Substitutions in a nanobody designed against LSm8

The target was U6 snRNA-associated Sm-like protein LSm8.

Target sequence: MTSALENYINRTVAVITSDGRMIVGTLKGFDQTINLILDESHERVFSSSQGVEQVVLGLYIVRGDNVAVIGEIDEETDSALDLGNIRAEPLNSVAH

Starting nanobody, numbered sequentially along the chain: EVQLVESGGGLVKPGGSLRLSCAASGFTVSRYIMAWFRQAPGKEREFVSAIDSDGLTLYADSVKGRFTISRDNAKNSLYLQMNSLRAEDTAVYYCARQGPVQRRDGGGARRYWGQGTLVTVSS

All structures and outcomes described here were computed, and none was measured by experiment.

Step 1 combined Y59M in CDR2 with Q98L in CDR3. The binder's Tyr59 had grazed target Phe30, and its Gln98 had lightly touched target Leu59 and Tyr60. The predicted interaction with the target suffered greatly, and the starting design remained the current lead. The variant could not be placed reliably on the target, an effect that such faint original contacts did not explain.

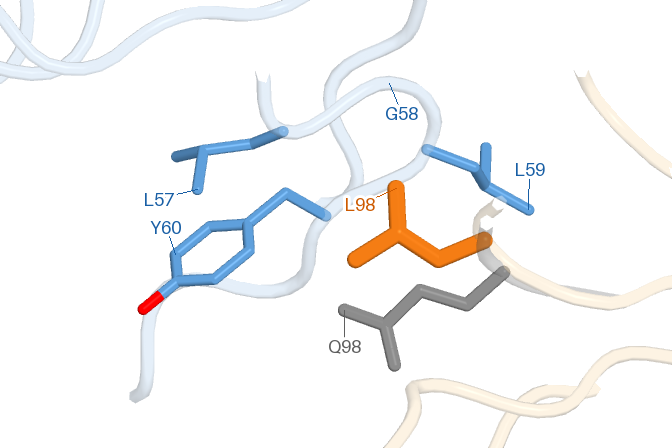
Q98L near target Leu59 and Tyr60, with the old side chain in gray, the new one in orange and target residues in blue. Each close-up shows one of several predicted models, with close polar atoms joined by dashes; the description keeps to bonds found in a majority of the models.

Step 2 introduced L56T, L58A and V101S. In CDR2, Leu56 had rested against target Asn35 and Arg63, and Leu58 against target Phe30, Asp31, Asn35, Ile37 and Ile61. In CDR3, Val101 had brushed target Val55, Val56 and Leu57. Binding-wise, the variant was predicted to be severely impaired. No dependable complex emerged, perhaps because shortening both leucines removed much of the nonpolar surface that CDR2 offered.

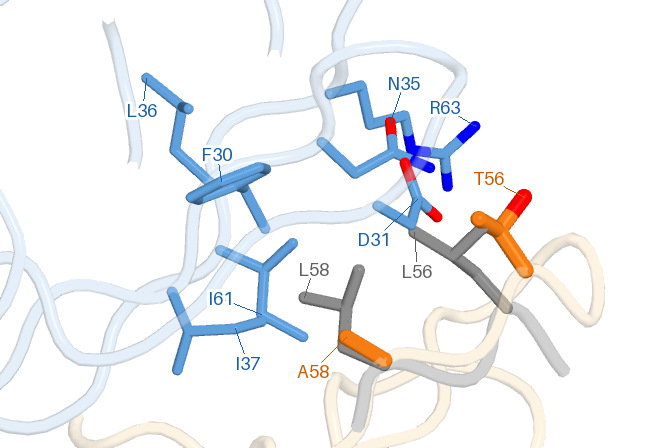
L58A and L56T with target Phe30, Asn35, Ile37, Ile61 and Arg63.

Step 3 made I33T, D52A and L58D. The binder's Ile33, in CDR1, had lain against target Leu59, Tyr60 and Ile61. Its Asp52 had formed a salt bridge with target Arg63, and its Leu58 had covered the patch around target Ile37. In this variant, the modelled interaction was greatly weakened, and its binding position was uncertain. Losing a salt bridge while making two hydrophobic contacts polar was a plausible cause.

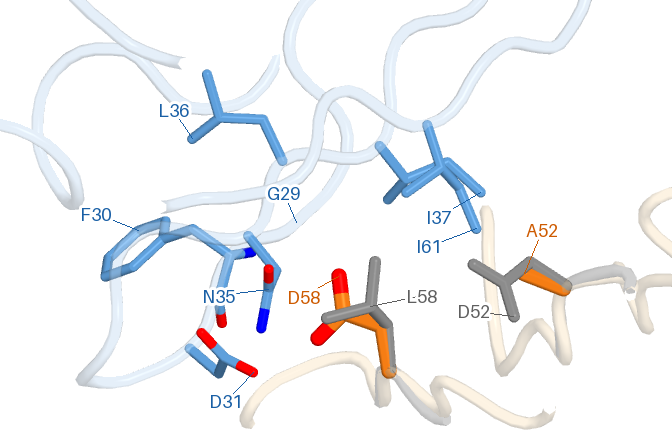
L58D and D52A, overlaid on the lead's pose, with target Phe30, Asp31, Ile37 and Ile61.

Step 4 paired I33L with Y59L. The binder's Ile33 had contacted target Leu59, Tyr60 and Ile61, while its Tyr59 had only skimmed target Phe30. The pair was predicted to favor complex formation strongly, and the variant became the current lead. The new Leu33 met target Leu59 and Ile61, and the binder's own Leu59 grazed target Lys28 and Gly29. Binder Asp52 and Leu56 gained contact with target Ile61, and binder Gln98 formed a hydrogen bond to the backbone of target Leu59. The loops may have settled into a closer fit, although either substitution could have been responsible.

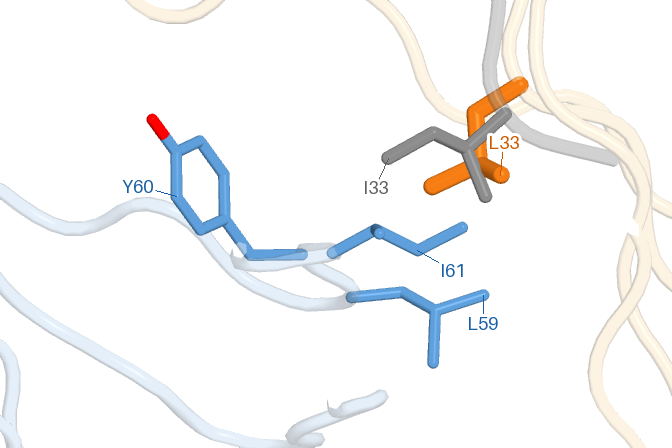
I33L beside target Leu59, Tyr60 and Ile61.

Step 5 applied L33F, L58H and R111A to this new lead. The binder's Leu33 and Leu58 had both touched target Ile61 and nearby hydrophobic residues, and Arg111 in CDR3 had made a salt bridge with target Asp39. The computed interaction suffered heavily, with no trustworthy arrangement of the two proteins. Rings may have fitted poorly where the leucines had been, and alanine could not supply the salt bridge.

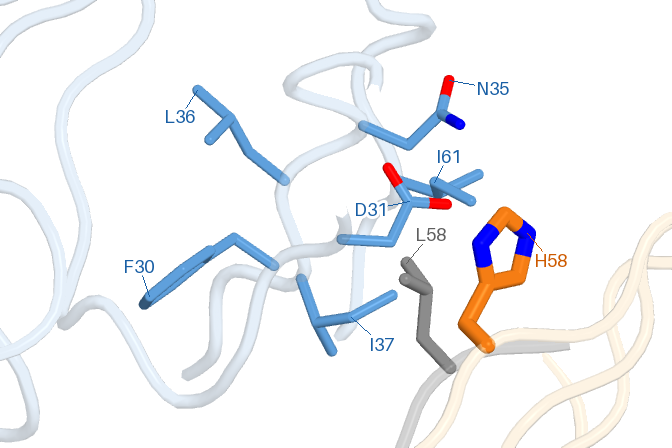
L58H with target Phe30, Asn35, Ile37 and Ile61.

Step 6 changed CDR3 through G108L and R111Q. Binder Gly108 had made no consistent contact, whereas Arg111 had paired with target Asp39. Predicted binding was impaired. Leu108 likewise found no steady partner, while Gln111 hydrogen-bonded to target Asp39 and touched target Leu59. Binder Leu58 lost contact with target Asp31, as did binder Arg103 with target Val55. A neutral hydrogen bond was possibly an incomplete replacement for the attraction between opposite charges.

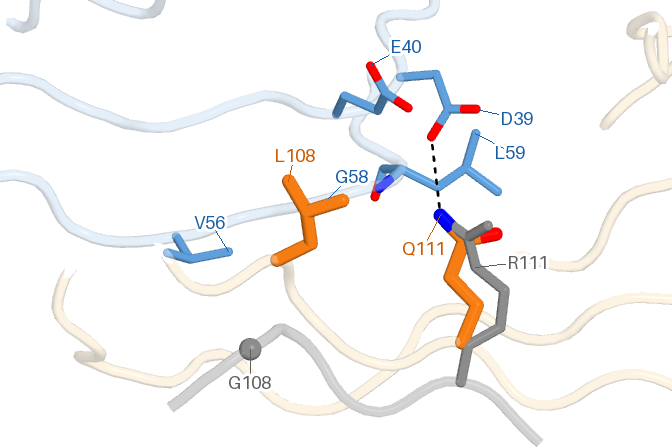
R111Q and G108L with target Asp39, Glu40, Val56 and Leu59.

Step 7 brought together L56I, L59T and A109Y. The binder's Leu56 had contacted target Asn35, Ile61 and Arg63, its Leu59 had grazed target Lys28 and Gly29, and its Ala109 in CDR3 had sat against target Val56 and Leu57. In this variant, the predicted interaction was much weakened. Ile56 retained only target Arg63, Thr59 had no steady contact, and Tyr109 met target Val56 and Gly58. The salt bridge from binder Asp52 to target Arg63 also disappeared, suggesting that CDR2 no longer sat as closely.

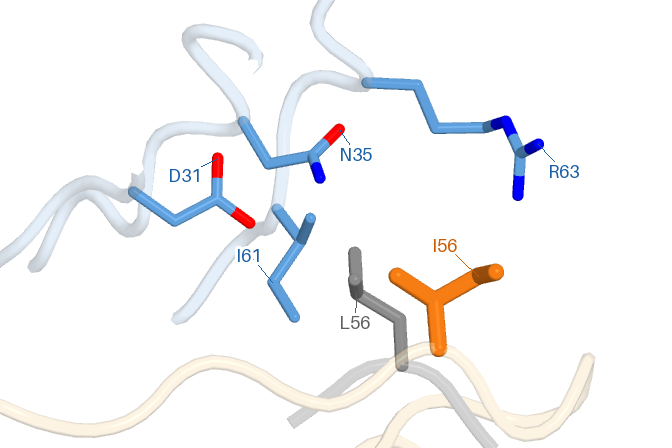
L56I with target Asp31, Asn35, Ile61 and Arg63.

Step 8 tested L56W and Q98I. Binder Leu56 had lain among target Asn35, Ile61 and Arg63, and binder Gln98 had hydrogen-bonded to the backbone of target Leu59. The pair was predicted to disfavor complex formation strongly, and no reliable binding mode was found. Tryptophan may have been too large for the space, and an isoleucine side chain could not make the hydrogen bond.

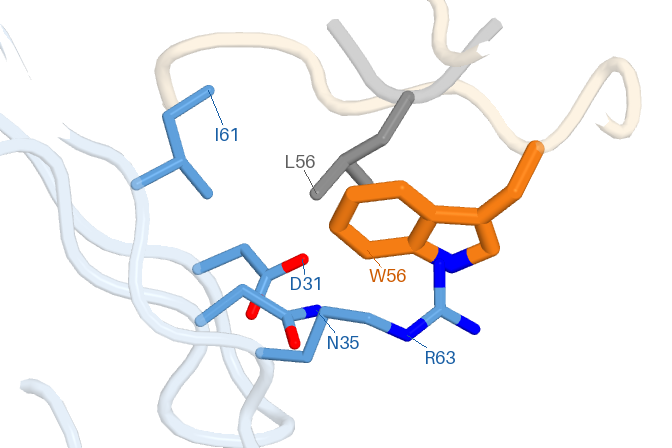
L56W beside target Asn35, Ile61 and Arg63.

Step 9 comprised L58I, R104N and G107F. Binder Leu58 had occupied the patch around target Phe30 and Ile37. In CDR3, Arg104 had formed a salt bridge with target Glu53, and Gly107 had lacked a steady partner. The modelled interaction suffered. Ile58 stayed on the patch, exchanging target Asp31 for Gly29 and Leu36. Asn104 gave up the salt bridge but hydrogen-bonded to the backbone of target Gln54, Phe107 skimmed target Val56, and binder Leu33 reached target Ile37. With gains alongside losses, the contacts did not clearly explain the decline.

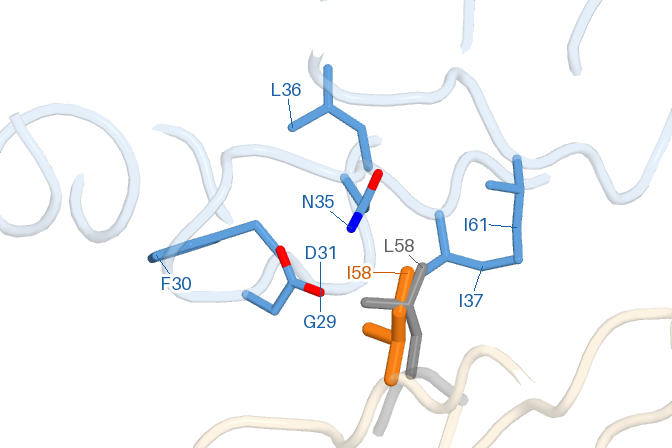
L58I with target Gly29, Phe30, Asp31, Leu36 and Ile37.

Step 10 joined the reversion L33I to L58Y. Binder Leu33 had touched target Leu59 and Ile61, and binder Leu58 the adjoining patch around target Ile37. Binding-wise, the variant was expected to be greatly impaired, and it had no well-defined position on the target. Because Ile33 had been compatible with a defined complex in the starting design, the bulky tyrosine was the likelier cause.

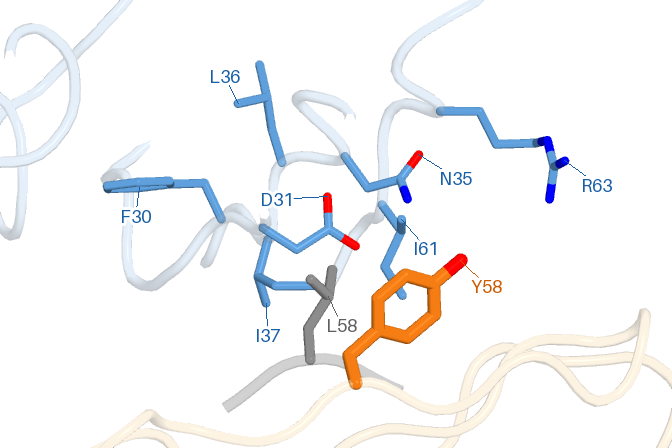
L58Y with target Phe30, Ile37, Ile61 and Arg63.

Step 11 combined L58Y with V101I. Binder Leu58 had contacted the same patch, and binder Val101 had leaned on target Leu57. In this variant, the computed interaction was sharply weakened, with no convincing complex. Two similar results with different companion substitutions supported the inference that tyrosine did not fit at position 58.

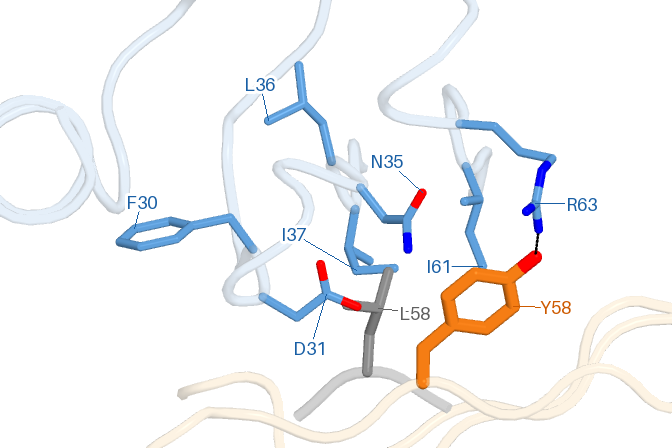
L58Y near target Asp31, Asn35, Leu36 and Ile37.

Step 12 introduced L33Y and L56T. Binder Leu33 had met target Leu59 and Ile61, and binder Leu56 had met target Asn35, Ile61 and Arg63. In the predictions, the pair strongly disfavored complex formation and left the binding geometry unresolved. One side chain grew, the other shrank and both gained a hydroxyl, which probably disturbed the nonpolar packing around target Ile61.

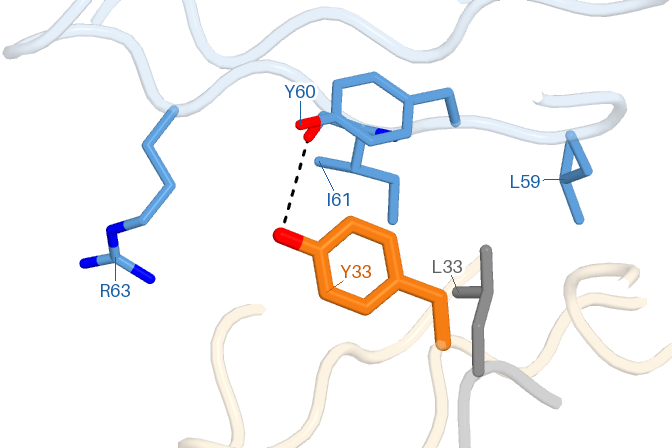
L33Y with target Leu59, Tyr60, Ile61 and Arg63.

Step 13 made L33Y, L58E and A109L. The binder's Leu33 and Leu58 had shared target Ile61, while its Ala109 had touched target Val56 and Leu57. The predicted interaction suffered severely, and the variant could not be positioned with confidence. Glutamate would have brought a negative charge onto a largely hydrophobic patch beside target Asp31, and the two other, enlarged side chains may have added crowding.

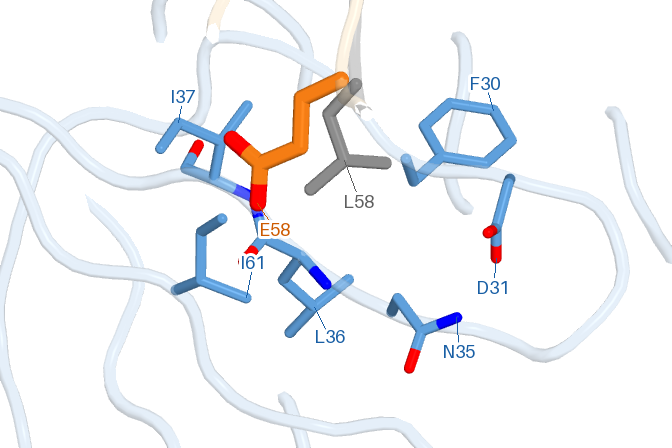
L58E, overlaid on the lead's pose, with target Phe30, Asp31, Ile37 and Ile61.

Step 14 altered CDR3 with Q98R, V101I and R104P. The binder's Gln98 had hydrogen-bonded to the backbone of target Leu59, its Val101 had touched target Leu57, and its Arg104 had paired with target Glu53. Predicted binding was improved, and the variant became the current lead, retaining I33L and Y59L. Arg98 hydrogen-bonded to the backbone of target Leu57, Ile101 lay against that same residue, and Pro104 rested on target Gln54. Binder Gln102 gained contact with target Val56, while binder Arg103 lost target Val55. A larger hydrophobic side chain and a loop stiffened by proline may have outweighed the lost salt bridge, but the three contributions could not be separated.

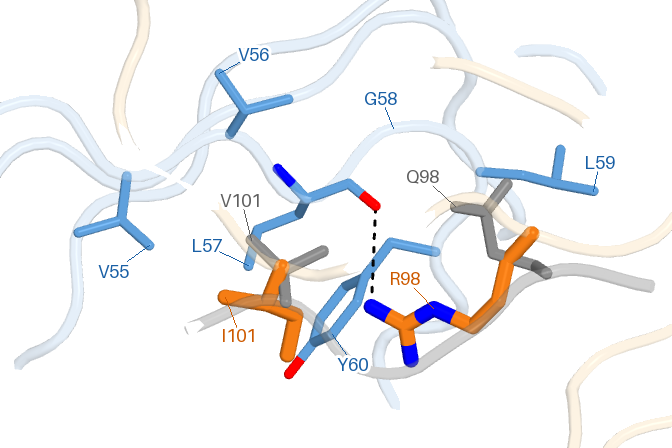
Q98R and V101I along target Val55 to Tyr60.

Step 15 applied L33I and R111K to that lead. Binder Leu33 had contacted target Leu59, Tyr60 and Ile61, and binder Arg111 had paired with target Asp39. In this variant, the modelled interaction was weakened. Ile33 kept the same partners, and Lys111 kept the salt bridge. Target Leu59 gained contacts with binder Lys111 and Arg98 but lost one with framework Phe37. These shifts offered no clear explanation, though side-chain shape may have mattered even where chemistry was conserved.

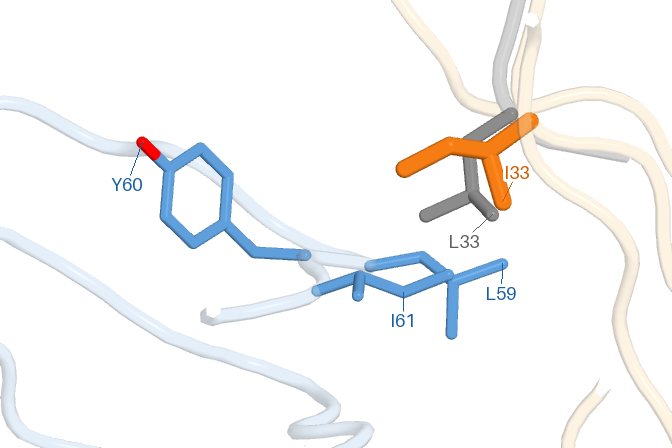
L33I beside target Leu59, Tyr60 and Ile61.

Step 16 combined two reversions, L33I and R98Q, with L58D. The binder's Leu33 and Leu58 had covered the surface around target Ile61, and its Arg98 had bonded to the backbone of target Leu57. The set was predicted to disfavor complex formation strongly, and no credible complex resulted. As in step 3, aspartate at position 58 would probably have been costly to bury, although the reversions may also have contributed.

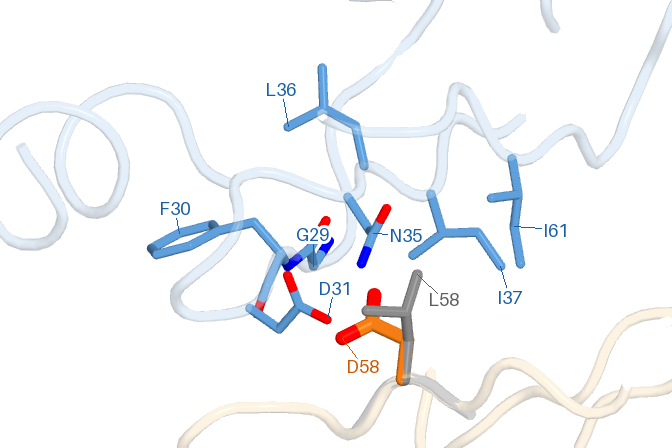
L58D, overlaid on the lead's pose, with target Phe30, Asp31, Leu36 and Ile37.

Step 17 paired L33I with A50F. Binder Leu33 had lain along target Leu59 to Ile61, and Ala50 in CDR2 had just reached target Ile37. The computed interaction suffered greatly, and the variant's placement was unreliable. Since Ile33 had still allowed a defined complex in step 15, a lack of room for phenylalanine seemed the more likely reason.

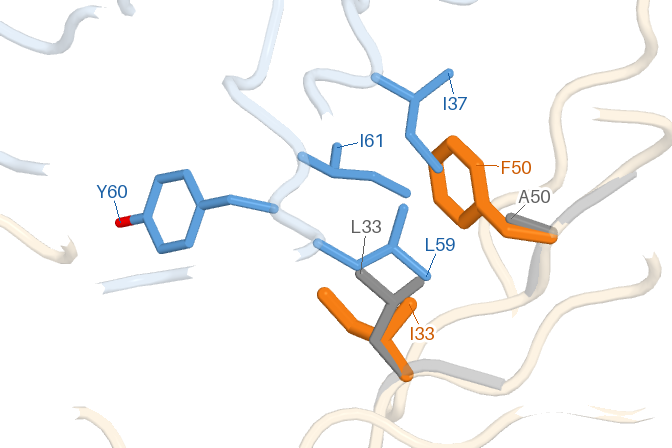
L33I and A50F, overlaid on the lead's pose, with target Ile37, Leu59, Tyr60 and Ile61.

Step 18 tested L33F, L58P and R110L. The binder's Leu33 had touched target Leu59 to Ile61, its Leu58 had filled the patch around target Ile37, and its Arg110 in CDR3 had brushed target Val56. Binding-wise, the variant was predicted to be severely impaired, with no settled position on the target. Proline may have distorted the CDR2 backbone while removing the leucine's reach, and phenylalanine may have crowded position 33.

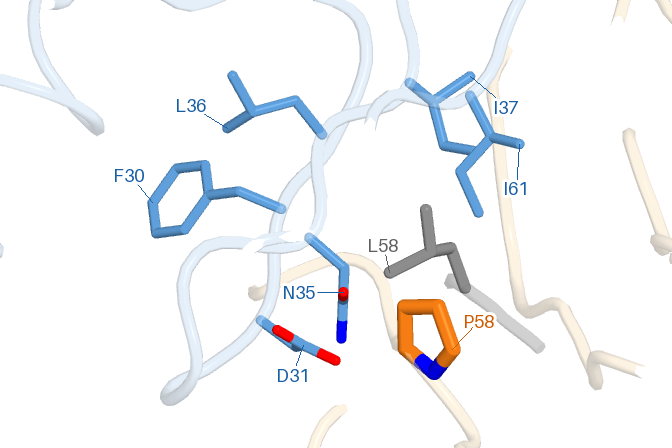
L58P with target Phe30, Asn35, Ile37 and Ile61.

The best design overall was the lead from step 14, which carried I33L, Y59L, Q98R, V101I and R104P. It was predicted to bind far better than the starting nanobody, and its interface was modelled with confidence.

Final sequence: EVQLVESGGGLVKPGGSLRLSCAASGFTVSRYLMAWFRQAPGKEREFVSAIDSDGLTLLADSVKGRFTISRDNAKNSLYLQMNSLRAEDTAVYYCARRGPIQRPDGGGARRYWGQGTLVTVSS

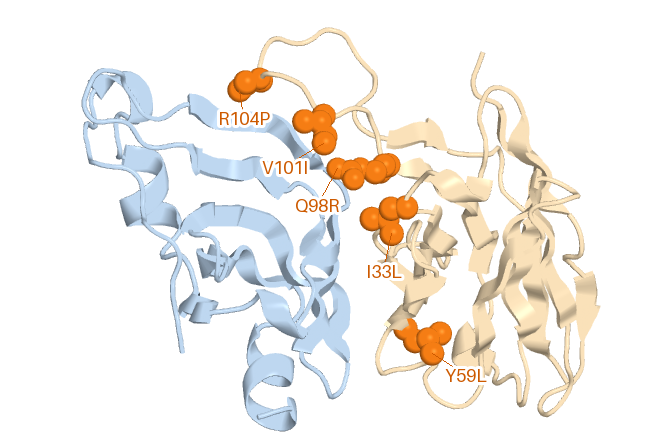
The whole final complex, with the target in pale blue, the binder in pale orange and the side chains that differ from the start as orange spheres.

The predictions favored a binder that covered the target's hydrophobic surface around Phe30, Ile37, Leu59 and Ile61 with medium-sized aliphatic side chains. Leucine was preferred at binder positions 33, 56 and 58, supported by framework Phe37 and Phe47. Complementary charges bordered this core, with binder Asp52 and Asp54 facing target Arg63 and binder Arg111 facing target Asp39. The favored CDR3 followed the target strand from Gln54 to Leu57, using Arg98 and Gln102 for hydrogen bonds to its backbone and Ile101 and Pro104 for nonpolar contact.

The predictions disfavored variants with charged, aromatic, very small or proline residues at binder position 58, aromatic residues or threonine at 33 and 56, bulky replacements for Ala50 or Ala109, or no arginine at 111. Even variants with isoleucine in place of one of the three leucines fell behind. Because every step changed several residues, these preferences were inferred from combinations, with the most repeated support for keeping leucine at positions 33 and 58.